Biochemist: Our binder is a nanobody, and the surface it covers is a mostly helical face of signal recognition particle from Rhizobium sp. 60-20, where greasy patches alternate with polar and charged side chains. The sequence may be only one domain of the protein.
Target sequence: MVILTVGMLGISTPCLAKDSGNLAMQLGRTLAAEQICDLTFDPDAIANFIKKNVPENDMEFSDLVSGSTVLTQSGAQSMSASSKVAFCTQEERVAHSLGFIK
Starting binder sequence: EVQLVESGGGLVQPGGSLRLSCAASGRTFSTYLVGWFRQAPGKGRELVASINDDGSTTYYPDSVEGRFTISRDNAKRMVYLQMNSLRAEDTAVYYCAALSLDGDVLGQFYWGQGTQVTVSS

The two are predicted to dock like this:
């Protein structure tokens, strides 16, 4: 087990961004990773995350999540194998920290 | 650090055309996905075009399909949005956004400050 913390610096920082626009962009990228990386997310965990972190009156959030998801999926078509491994490794860690997977 | 600056917005009549530009400074832009988003008054930001890192894949929602064209010139660090057959409902602030999928630049995305497009007779 490697104790080096430097390689882990990107795990939870900015992925819990405080303004709703940044959160939506981060969430959409992670949701796109479910299909890109062949992961299986818990739908109840996703719904609970949104209910807890996004005000009901934020009518802009879903558009940004959808746009970020599509944007990320468009990039997956041209990913090299190495880039895909790096992306999926990070997004799996993010999904775990958000509770979408165990 | 990457900075994005949009330009090319303005006032145009219905049926007219505009070409928006997104200029990037800082790190190599060629590895970033780019999307154009727009925000009309009182509405959220919606994606209206996206392009992958080498320009081989693009996406448009139905509302702009056939009227808008995204392109990029990685040597000049530029992304463009050609908007034709403009309608009043296209009135919005247009933003470019860049998103890296590179593992070395994890979780990073950047927004420009926006350029106003107004379609009015």
């Amino acid at each position: 087990m490697v104790i080096l913390t430097v390689g882990m610096l990107g795990i939870s920082t900015p992925c819990l961004a405080k303004d709703s626009g940044n959160l939506a962009m981060q969430l959409g990228r992670t949701l796109a990773a479910e299909q890109i990386c062949d992961l299986t997310f818990d739908p109840d965990a996703i719904a609970n995350f949104i209910k807890k972190n996004v005000p009901e009156n934020d009518m802009e959030f879903s558009d940004l999540v959808s746009g970020s998801t599509v944007l990320t999926q468009s990039g997956a078509q041209s990913m090299s194998a190495s880039s895909k491994v790096a992306f999926c490794t990070q997004e799996e860690r993010v999904a775990h920290s958000l509770g979408f997977i165990k | 650090e990457v900075q994005l600056v949009e330009s090319g917005g303005g006032l145009v009549q219905p049926g007219g055309s505009l070409r928006l530009s997104c200029a990037a400074s800082g790190r190599t832009f060629s590895t970033y996905l780019v999307g154009w988003f727009r925000q009309a008054p009182g509405k959220g930001r919606e994606l209206v075009a996206s392009i992958n890192d080498d320009g081989s894949t693009t996406y448009y929602p139905d509302s702009v399909e056939g009227r808008f064209t995204i392109s990029r010139d990685n040597a000049k660090r530029m992304v463009y949005l050609q908007m034709n057959s403009l309608r009043a409902e296209d009135t919005a602030v247009y933003y470019c956004a860049a998103l890296s999928l590179d593992g070395d630049v994890l979780g990073q995305f950047y927004w420009g400050q926006g350029t106003q497009v107004t379609v009015s007779s």

Structural biologist: Both chains are numbered sequentially, not by an antibody scheme. Every structure and every binding effect we discuss is computed, not measured, so real binding remains unknown. On the target, Met25, Leu64, Val70, Leu71, Met79 and Phe87 supply much of the greasy surface, while Arg29, Glu60 and Glu91 supply charge. The starting binder lays framework residues Phe37, Arg45, Leu47 and Trp111 along one side, and uses its CDR3 loop, including Leu99, Leu101, Leu106 and Phe109, across the rest.

Biochemist: The first candidate changes two CDR3 residues, Asp104Phe and Gly107Arg. In the starting design, Asp104 has no steady target contact and Gly107 only grazes Arg29. What happens?

Structural biologist: A predicted gain, so both changes carry forward into the reference. Phe104 now rests on target Ala86. Arg107 forms a salt bridge with Glu91 and hydrogen bonds with Thr30 and Gln26, despite sitting near the like-charged Arg29. A likely reason is that a positive side chain suits the acidic Glu91, though the pair was tested together.

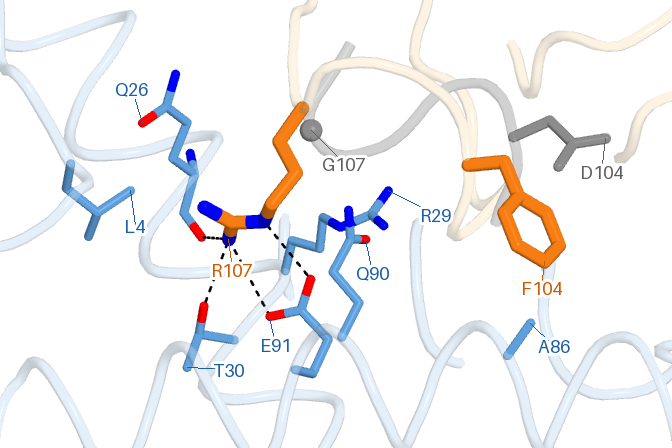
Asp104Phe and Gly107Arg near target residues Gln26, Arg29, Thr30, Ala86, Gln90 and Glu91, with the old side chains gray, the new ones orange and the target blue. Here and below, any dashes link polar atoms that lie close in one sampled model; the text follows the consensus of the predictions, so the two can differ.

Biochemist: Now Leu101Pro with Phe104Tyr, both in CDR3. Leu101 sits among target Thr72, Gly75, Ala76, Met79 and Phe87.

Structural biologist: This candidate scores below the reference in the predictions. Pro101 loses that whole set of neighbors and only grazes Arg29, while Tyr104 gives up Ala86 for slight contact with Gln90. New hydrogen bonds from Asp53 and Thr57 in CDR2 don't make up the difference. The lost greasy contact probably matters, but the two changes can't be separated.

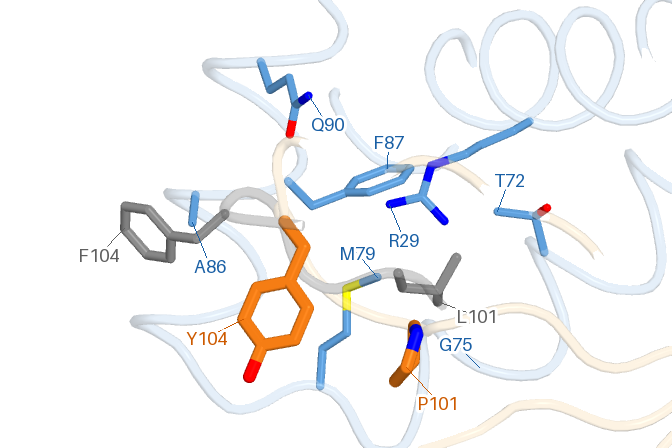
Leu101Pro and Phe104Tyr, drawn with target residues Arg29, Thr72, Gly75, Met79, Ala86, Phe87 and Gln90.

Biochemist: The next candidate carries Asp102Tyr and Phe109Trp. Asp102 makes only slight contact with Arg29 and Gln90, while Phe109 lies against Asn22 and Met25.

Structural biologist: A predicted loss. Trp109 keeps both of its neighbors, and Tyr102 finds a new one in target Ser83. The weakening shows up elsewhere: Phe37 lets go of Met25, Leu47 of Leu71, and Leu101 of Ala76. Perhaps the bulkier rings shift the binder slightly, but the contacts don't prove it.

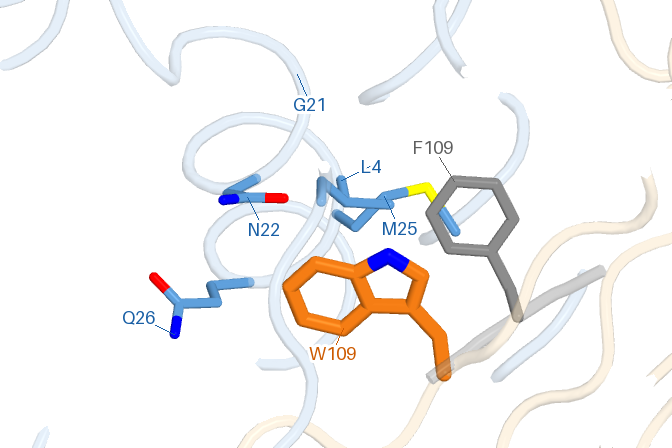
Phe109Trp beside target residues Gly21, Asn22, Met25 and Gln26.

Biochemist: Position 101 comes up again, this time as Leu101Ala, paired with Phe104Ile.

Structural biologist: It falls below the reference, by prediction. Ile104 still rests on Ala86, but Ala101 retains only a faint touch on Met79. Alanine is probably too small to fill the space leucine occupies among Thr72, Gly75, Ala76, Met79 and Phe87. That makes position 101 the likelier source of the loss, without proving it.

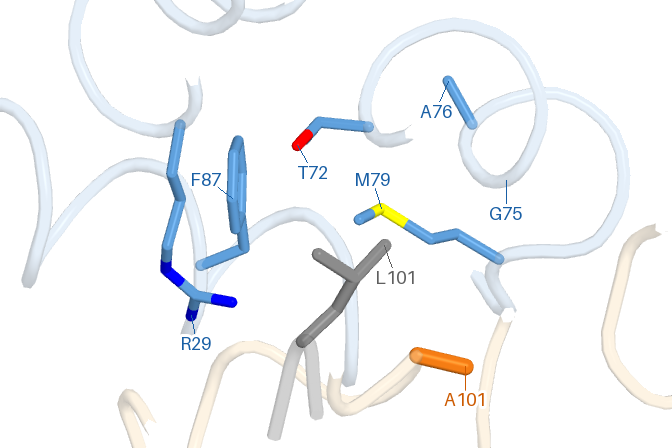
Leu101Ala with target residues Arg29, Thr72, Gly75, Ala76, Met79 and Phe87.

Biochemist: What about a charge at the same position: Leu101Asp, together with Phe109Leu?

Structural biologist: A large predicted loss. The model doesn't place either new side chain reliably, so there are no new contacts to interpret. One plausible reason is that a negative charge fits poorly where leucine met Met79 and Phe87, but Phe109Leu may contribute too.

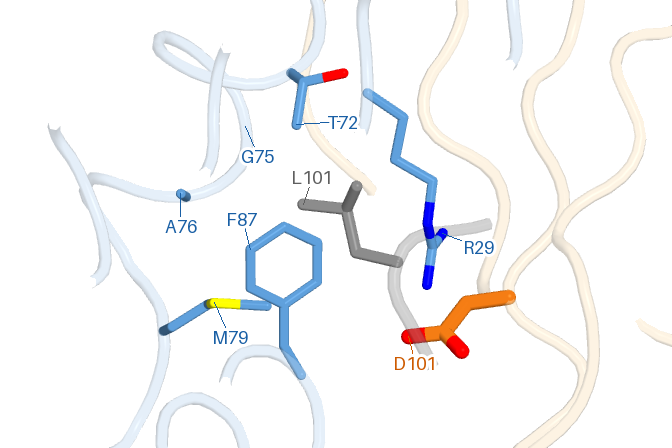
Leu101Asp laid onto the earlier design's pose, with target residues Arg29, Thr72, Gly75, Ala76, Met79 and Phe87.

Biochemist: Then come two small residues: Ser56Gly in CDR2 and Gly103Ser in CDR3. Ser56 just reaches Ser78, and Gly103 lightly touches Ala86, Phe87 and Gln90.

Structural biologist: The prediction is roughly level with the reference, which stays as it is. Ser103 gains a hydrogen bond to Arg29 and contact with Gln90, while Gly56 has no steady contact. Against that, Phe104 leaves Ala86 and Arg107 loses its backbone hydrogen bond to Gln26. Gains and losses seem to offset each other.

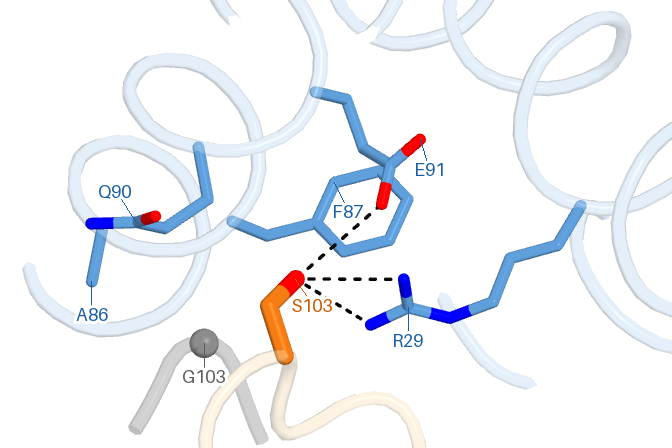
Gly103Ser with target residues Arg29, Ala86, Phe87, Gln90 and Glu91.

Biochemist: Staying in CDR2, a candidate combines Ser50His with Thr57Glu. Ser50 lies close to Leu71 and Ser74; Thr57 lies close to Ser74, Gln77 and Ser78. Both contacts are slight.

Structural biologist: It scores far below the reference in the predictions. Neither replacement has a dependable modelled position, so the contacts can't explain the drop. Both new side chains are larger, and glutamate adds a negative charge, which may suit this close-fitting patch badly.

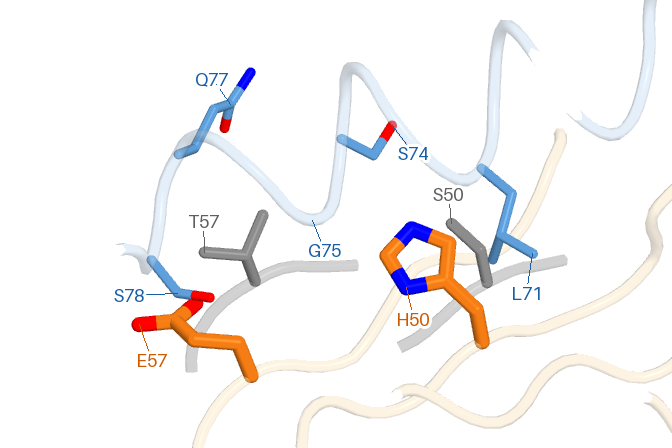
Ser50His and Thr57Glu with target residues Leu71, Ser74, Gly75, Gln77 and Ser78.

Biochemist: Next, Ser100Arg and Arg107Gly. That moves an arginine within CDR3, in effect. Ser100 uses its backbone to hydrogen-bond Arg29.

Structural biologist: A predicted loss. Arg100 keeps that backbone bond but adds no side-chain contact. Gly107 only brushes Gln26, so the salt bridge with Glu91 and the hydrogen bond to Thr30 are gone. Glycine has no side chain to replace them, which probably accounts for some of the loss.

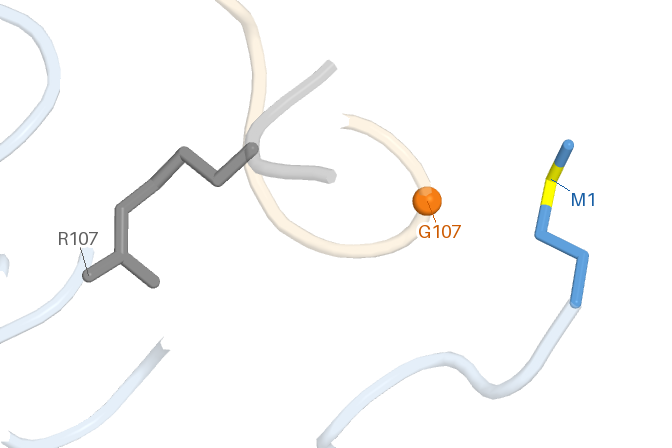
Arg107Gly, with the old binder laid onto the new pose and target residue Met1 drawn.

Biochemist: Another pair in CDR3 is Leu101Phe with Phe109Ser.

Structural biologist: Predicted about even with the reference, and not carried forward. Phe101 keeps every neighbor leucine had: Thr72, Gly75, Ala76, Met79 and Phe87. Ser109 swaps its packing against Asn22 for a hydrogen bond and stays against Met25. A large greasy side chain at 101 seems compatible with this pocket, at least in this pairing.

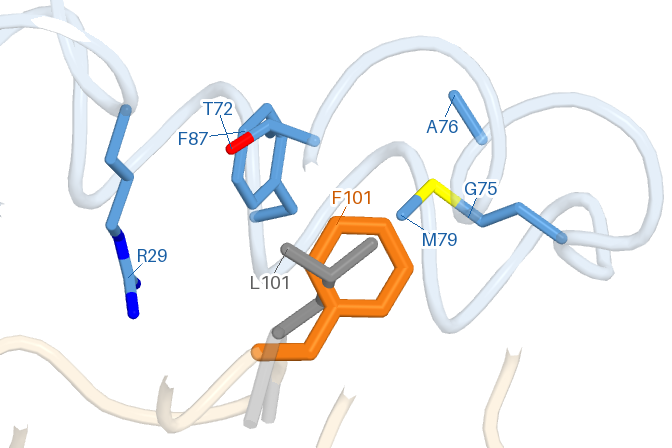
Leu101Phe with target residues Arg29, Thr72, Gly75, Ala76, Met79 and Phe87.

Biochemist: The following candidate has Leu33Gln in CDR1 and Phe109Pro in CDR3. Leu33 rests on Leu71 and Gly75.

Structural biologist: A predicted gain, and both changes join the reference. Gln33 keeps Leu71 but gives up Gly75. Pro109 holds Asn22 and Met25 and adds Gln26. Nearby, Trp111 gains a hydrogen bond to Asn22, and the backbone of Leu101 gains one to Arg29. Proline's compact, greasy ring may suit Met25, but the gain belongs to the pair.

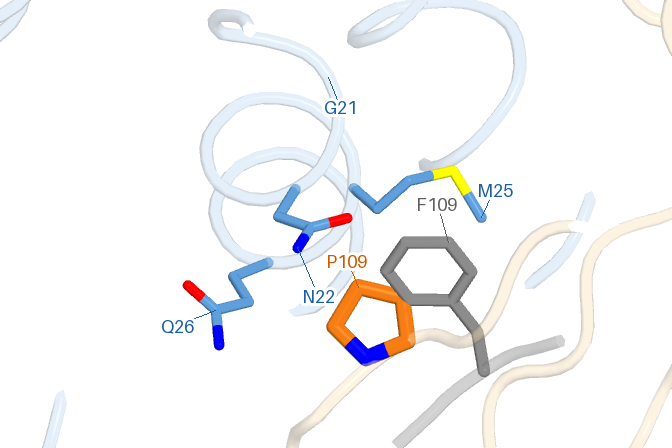
Phe109Pro with target residues Gly21, Asn22, Met25 and Gln26.

Biochemist: On that updated reference, the candidate is Asp102Thr with Arg107Tyr.

Structural biologist: A large predicted loss. Tyr107 lies against Gln26 and Arg29, but it lacks arginine's positive charge, so the salt bridge with Glu91 disappears, along with the hydrogen bond to Thr30. Thr102 only grazes Ser83. Val105 also loses its backbone hydrogen bond to Gln90. The missing charge is a reasonable partial explanation.

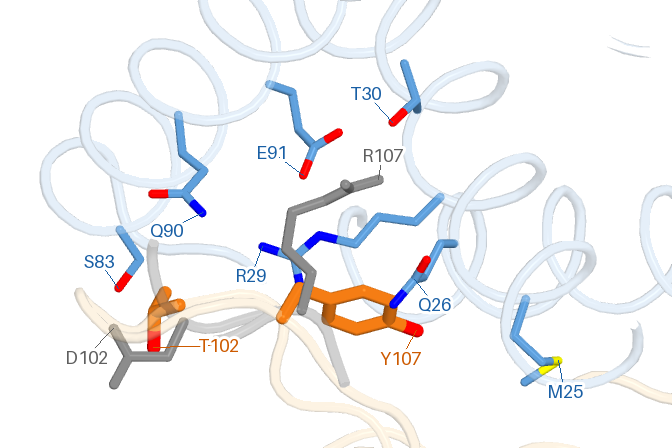
Asp102Thr and Arg107Tyr with target residues Met25, Gln26, Arg29, Thr30, Ser83, Gln90 and Glu91.

Biochemist: Now two CDR3 side chains are trimmed: Leu99Gly and Phe104Ala. In the reference, Leu99 rests on Arg29 and Phe104 on Ala86.

Structural biologist: The candidate is predicted to fall far below the reference. The model gives no trustworthy placement for either residue, so the contacts offer no direct account. Both changes remove greasy bulk, which may be the cause, but this candidate can't say which removal costs more.

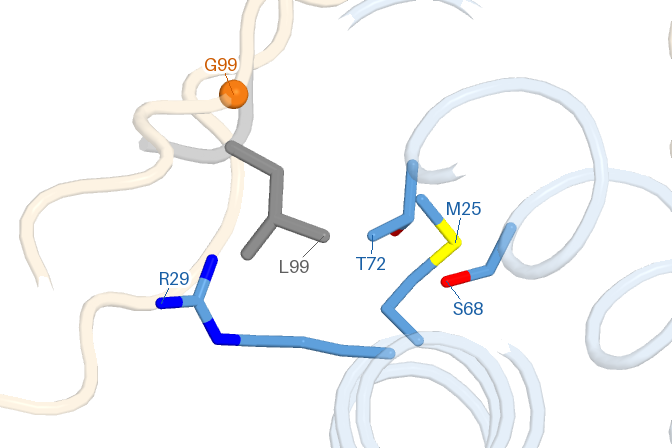
Leu99Gly with target residues Met25, Arg29, Ser68 and Thr72.

Biochemist: Back to CDR2, with Asn52Tyr and Thr57His. Asn52 hydrogen-bonds Ser78.

Structural biologist: Another large predicted loss. Tyr52 trades that hydrogen bond for contact with Gly75, and His57 settles against Ser74. Meanwhile, the backbones of Gly103 and Val105 in CDR3 both lose their hydrogen bonds to Gln90. Larger rings in CDR2 may disturb the fit of the neighboring loop, though that remains an inference.

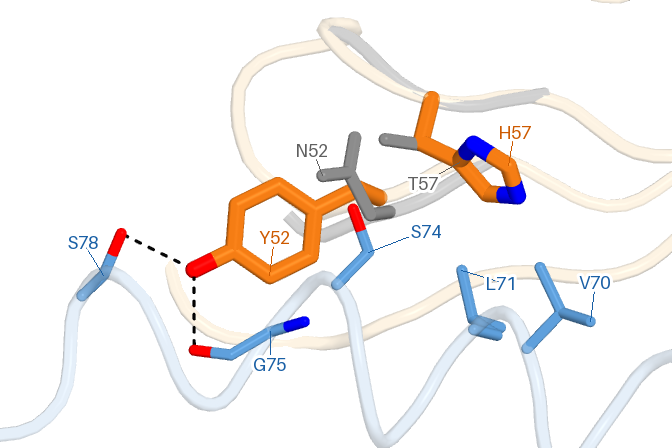
Asn52Tyr and Thr57His, with the old binder laid onto the new pose and target residues Val70, Leu71, Ser74, Gly75 and Ser78.

Biochemist: Here the replacements are milder: Ser50Asn and Leu99Ile.

Structural biologist: Even so, the predicted loss is large. Asn50 actually gains contact with Leu71 and a hydrogen bond to Ser74. Ile99 has only slight contact with Met25, Arg29 and Leu71, and Arg107 loses its backbone bond to Gln26. Those shifts look too modest to explain the size of the drop.

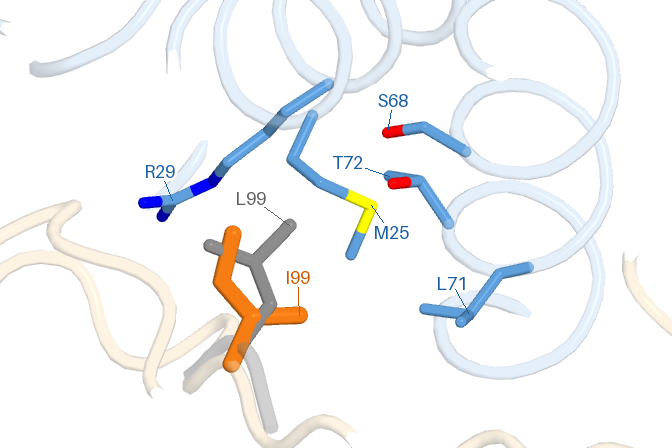
Leu99Ile with target residues Met25, Arg29, Ser68, Leu71 and Thr72.

Biochemist: Two aromatic replacements follow: Leu101Tyr and Arg107Phe.

Structural biologist: A large predicted loss again. Tyr101 keeps Gly75 and Met79 but loses Thr72, Ala76 and Phe87. Phe107 rests on Met25, Gln26 and Arg29, yet can't form arginine's salt bridge with Glu91. Hydrogen bonds from Gln39 to Glu60 and from Asn52 to Ser78 vanish as well. The lost charge likely contributes, but both positions are in play.

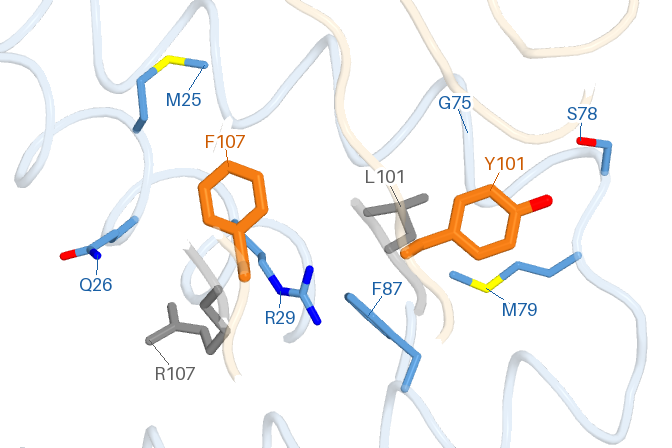
Leu101Tyr and Arg107Phe with target residues Met25, Gln26, Arg29, Gly75, Ser78, Met79 and Phe87.

Biochemist: And tryptophan at two places: Tyr59Trp in CDR2 and Arg107Trp in CDR3? Tyr59 lies against Val70.

Structural biologist: Far below the reference, according to the predictions. Trp59 stays on Val70, so that contact doesn't explain the result. Trp107 reaches Met25, Gln26 and Arg29 but forfeits Glu91 and Thr30. As with tyrosine and phenylalanine, an uncharged ring doesn't appear to replace arginine here.

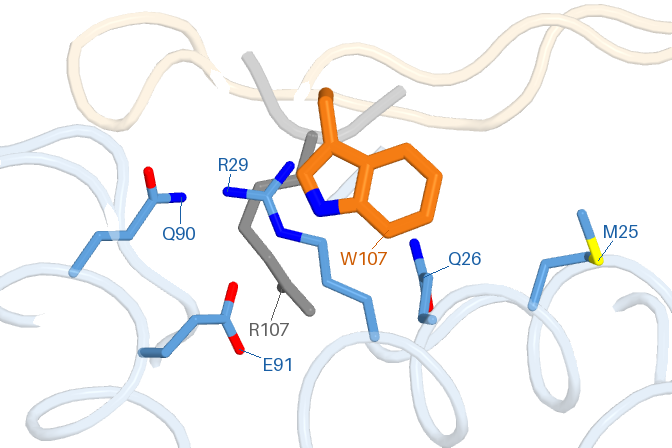
Arg107Trp, with the old binder laid onto the new pose and target residues Met25, Gln26, Arg29, Gln90 and Glu91.

Biochemist: Position 59 returns as Tyr59Ile, alongside Ser56Asn.

Structural biologist: A predicted loss. Ile59 keeps Val70 and even adds Ser74, while Asn56 has no steady contact. Elsewhere, Leu47 loses Leu71 and Arg107 loses its backbone bond to Gln26, but other contacts appear in CDR1 and CDR2. The contacts don't clearly explain the result.

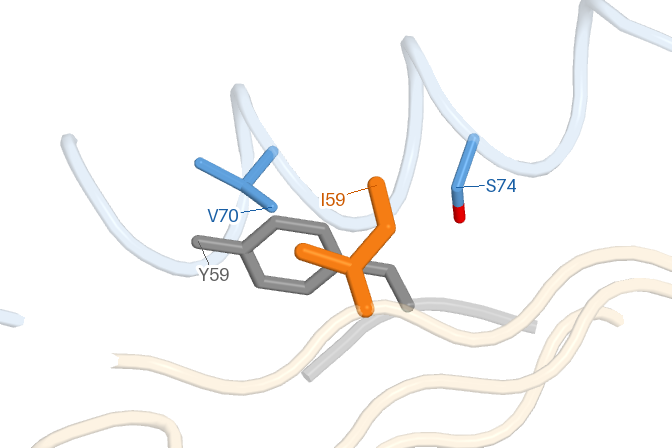
Tyr59Ile with target residues Val70 and Ser74.

Biochemist: The next candidate is Arg107Gly with Pro109Phe, which returns both positions to their starting residues.

Structural biologist: A large predicted loss, so the reference stands. Gly107 only skims Gln26 and Arg29, without the salt bridge to Glu91. Phe109 keeps Met25 and Gln26 but loses Asn22. The backbone hydrogen bonds from Leu101 to Arg29 and from Gly103 to Gln90 also go. Losing arginine's charge is a likely factor, though the pair hides each share.

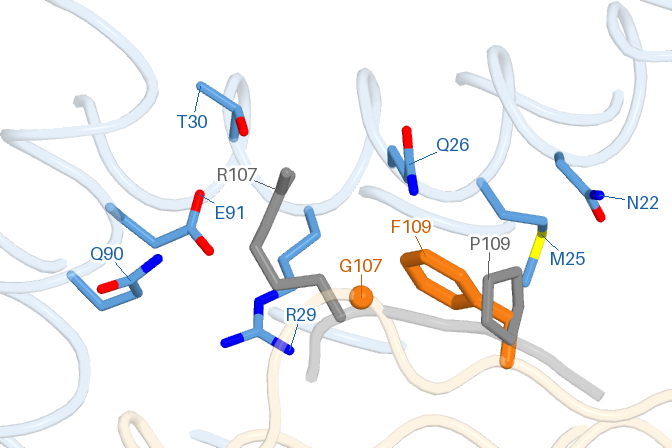
Arg107Gly and Pro109Phe with target residues Asn22, Met25, Gln26, Arg29, Thr30, Gln90 and Glu91.

Biochemist: So which design finishes on top?

Structural biologist: The one carrying Leu33Gln, Asp104Phe, Gly107Arg and Phe109Pro, with a large predicted gain over the starting binder.
Final binder sequence: EVQLVESGGGLVQPGGSLRLSCAASGRTFSTYQVGWFRQAPGKGRELVASINDDGSTTYYPDSVEGRFTISRDNAKRMVYLQMNSLRAEDTAVYYCAALSLDGFVLRQPYWGQGTQVTVSS

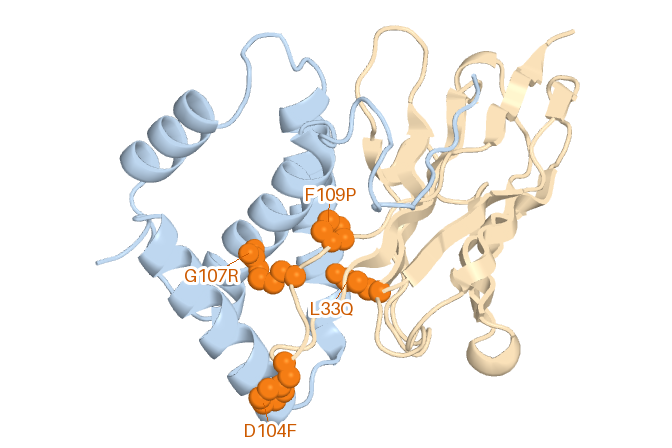
The whole final complex, with the target pale blue, the binder pale orange and the side chains that differ from the start shown as orange spheres.

Biochemist: What does this target want from a binder, then?

Structural biologist: The predictions favor arginine at 107, facing Glu91, Thr30 and Gln26. Glycine, tyrosine, phenylalanine and tryptophan there all came with losses, always beside a second change. Position 101 favors a large, purely greasy side chain: leucine serves, and phenylalanine held level in its pair. Proline, alanine, aspartate and tyrosine there all appeared in losing pairs.

Biochemist: And the other positions?

Structural biologist: Leucine at 99 and phenylalanine at 104 look worth keeping, since no pair that replaced either one improved the prediction. Position 109 is more tolerant: proline came with a gain and serine held level, while tryptophan and leucine sat in losing pairs. Glutamine at 33 is supported only alongside that proline. In CDR2, keep Ser50, Asn52, Thr57 and Tyr59, because larger or charged replacements at 50, 52 and 57, and either tryptophan or isoleucine at 59, came with losses. The framework contacts from Phe37, Gln39, Arg45, Leu47 and Trp111 line the Met25, Glu60, Leu64 and Val70 side, but none was varied, so their importance is untested. Above all, avoid giving up the positive charge opposite Glu91, or putting a small or charged residue in the greasy pocket around Met79 and Phe87.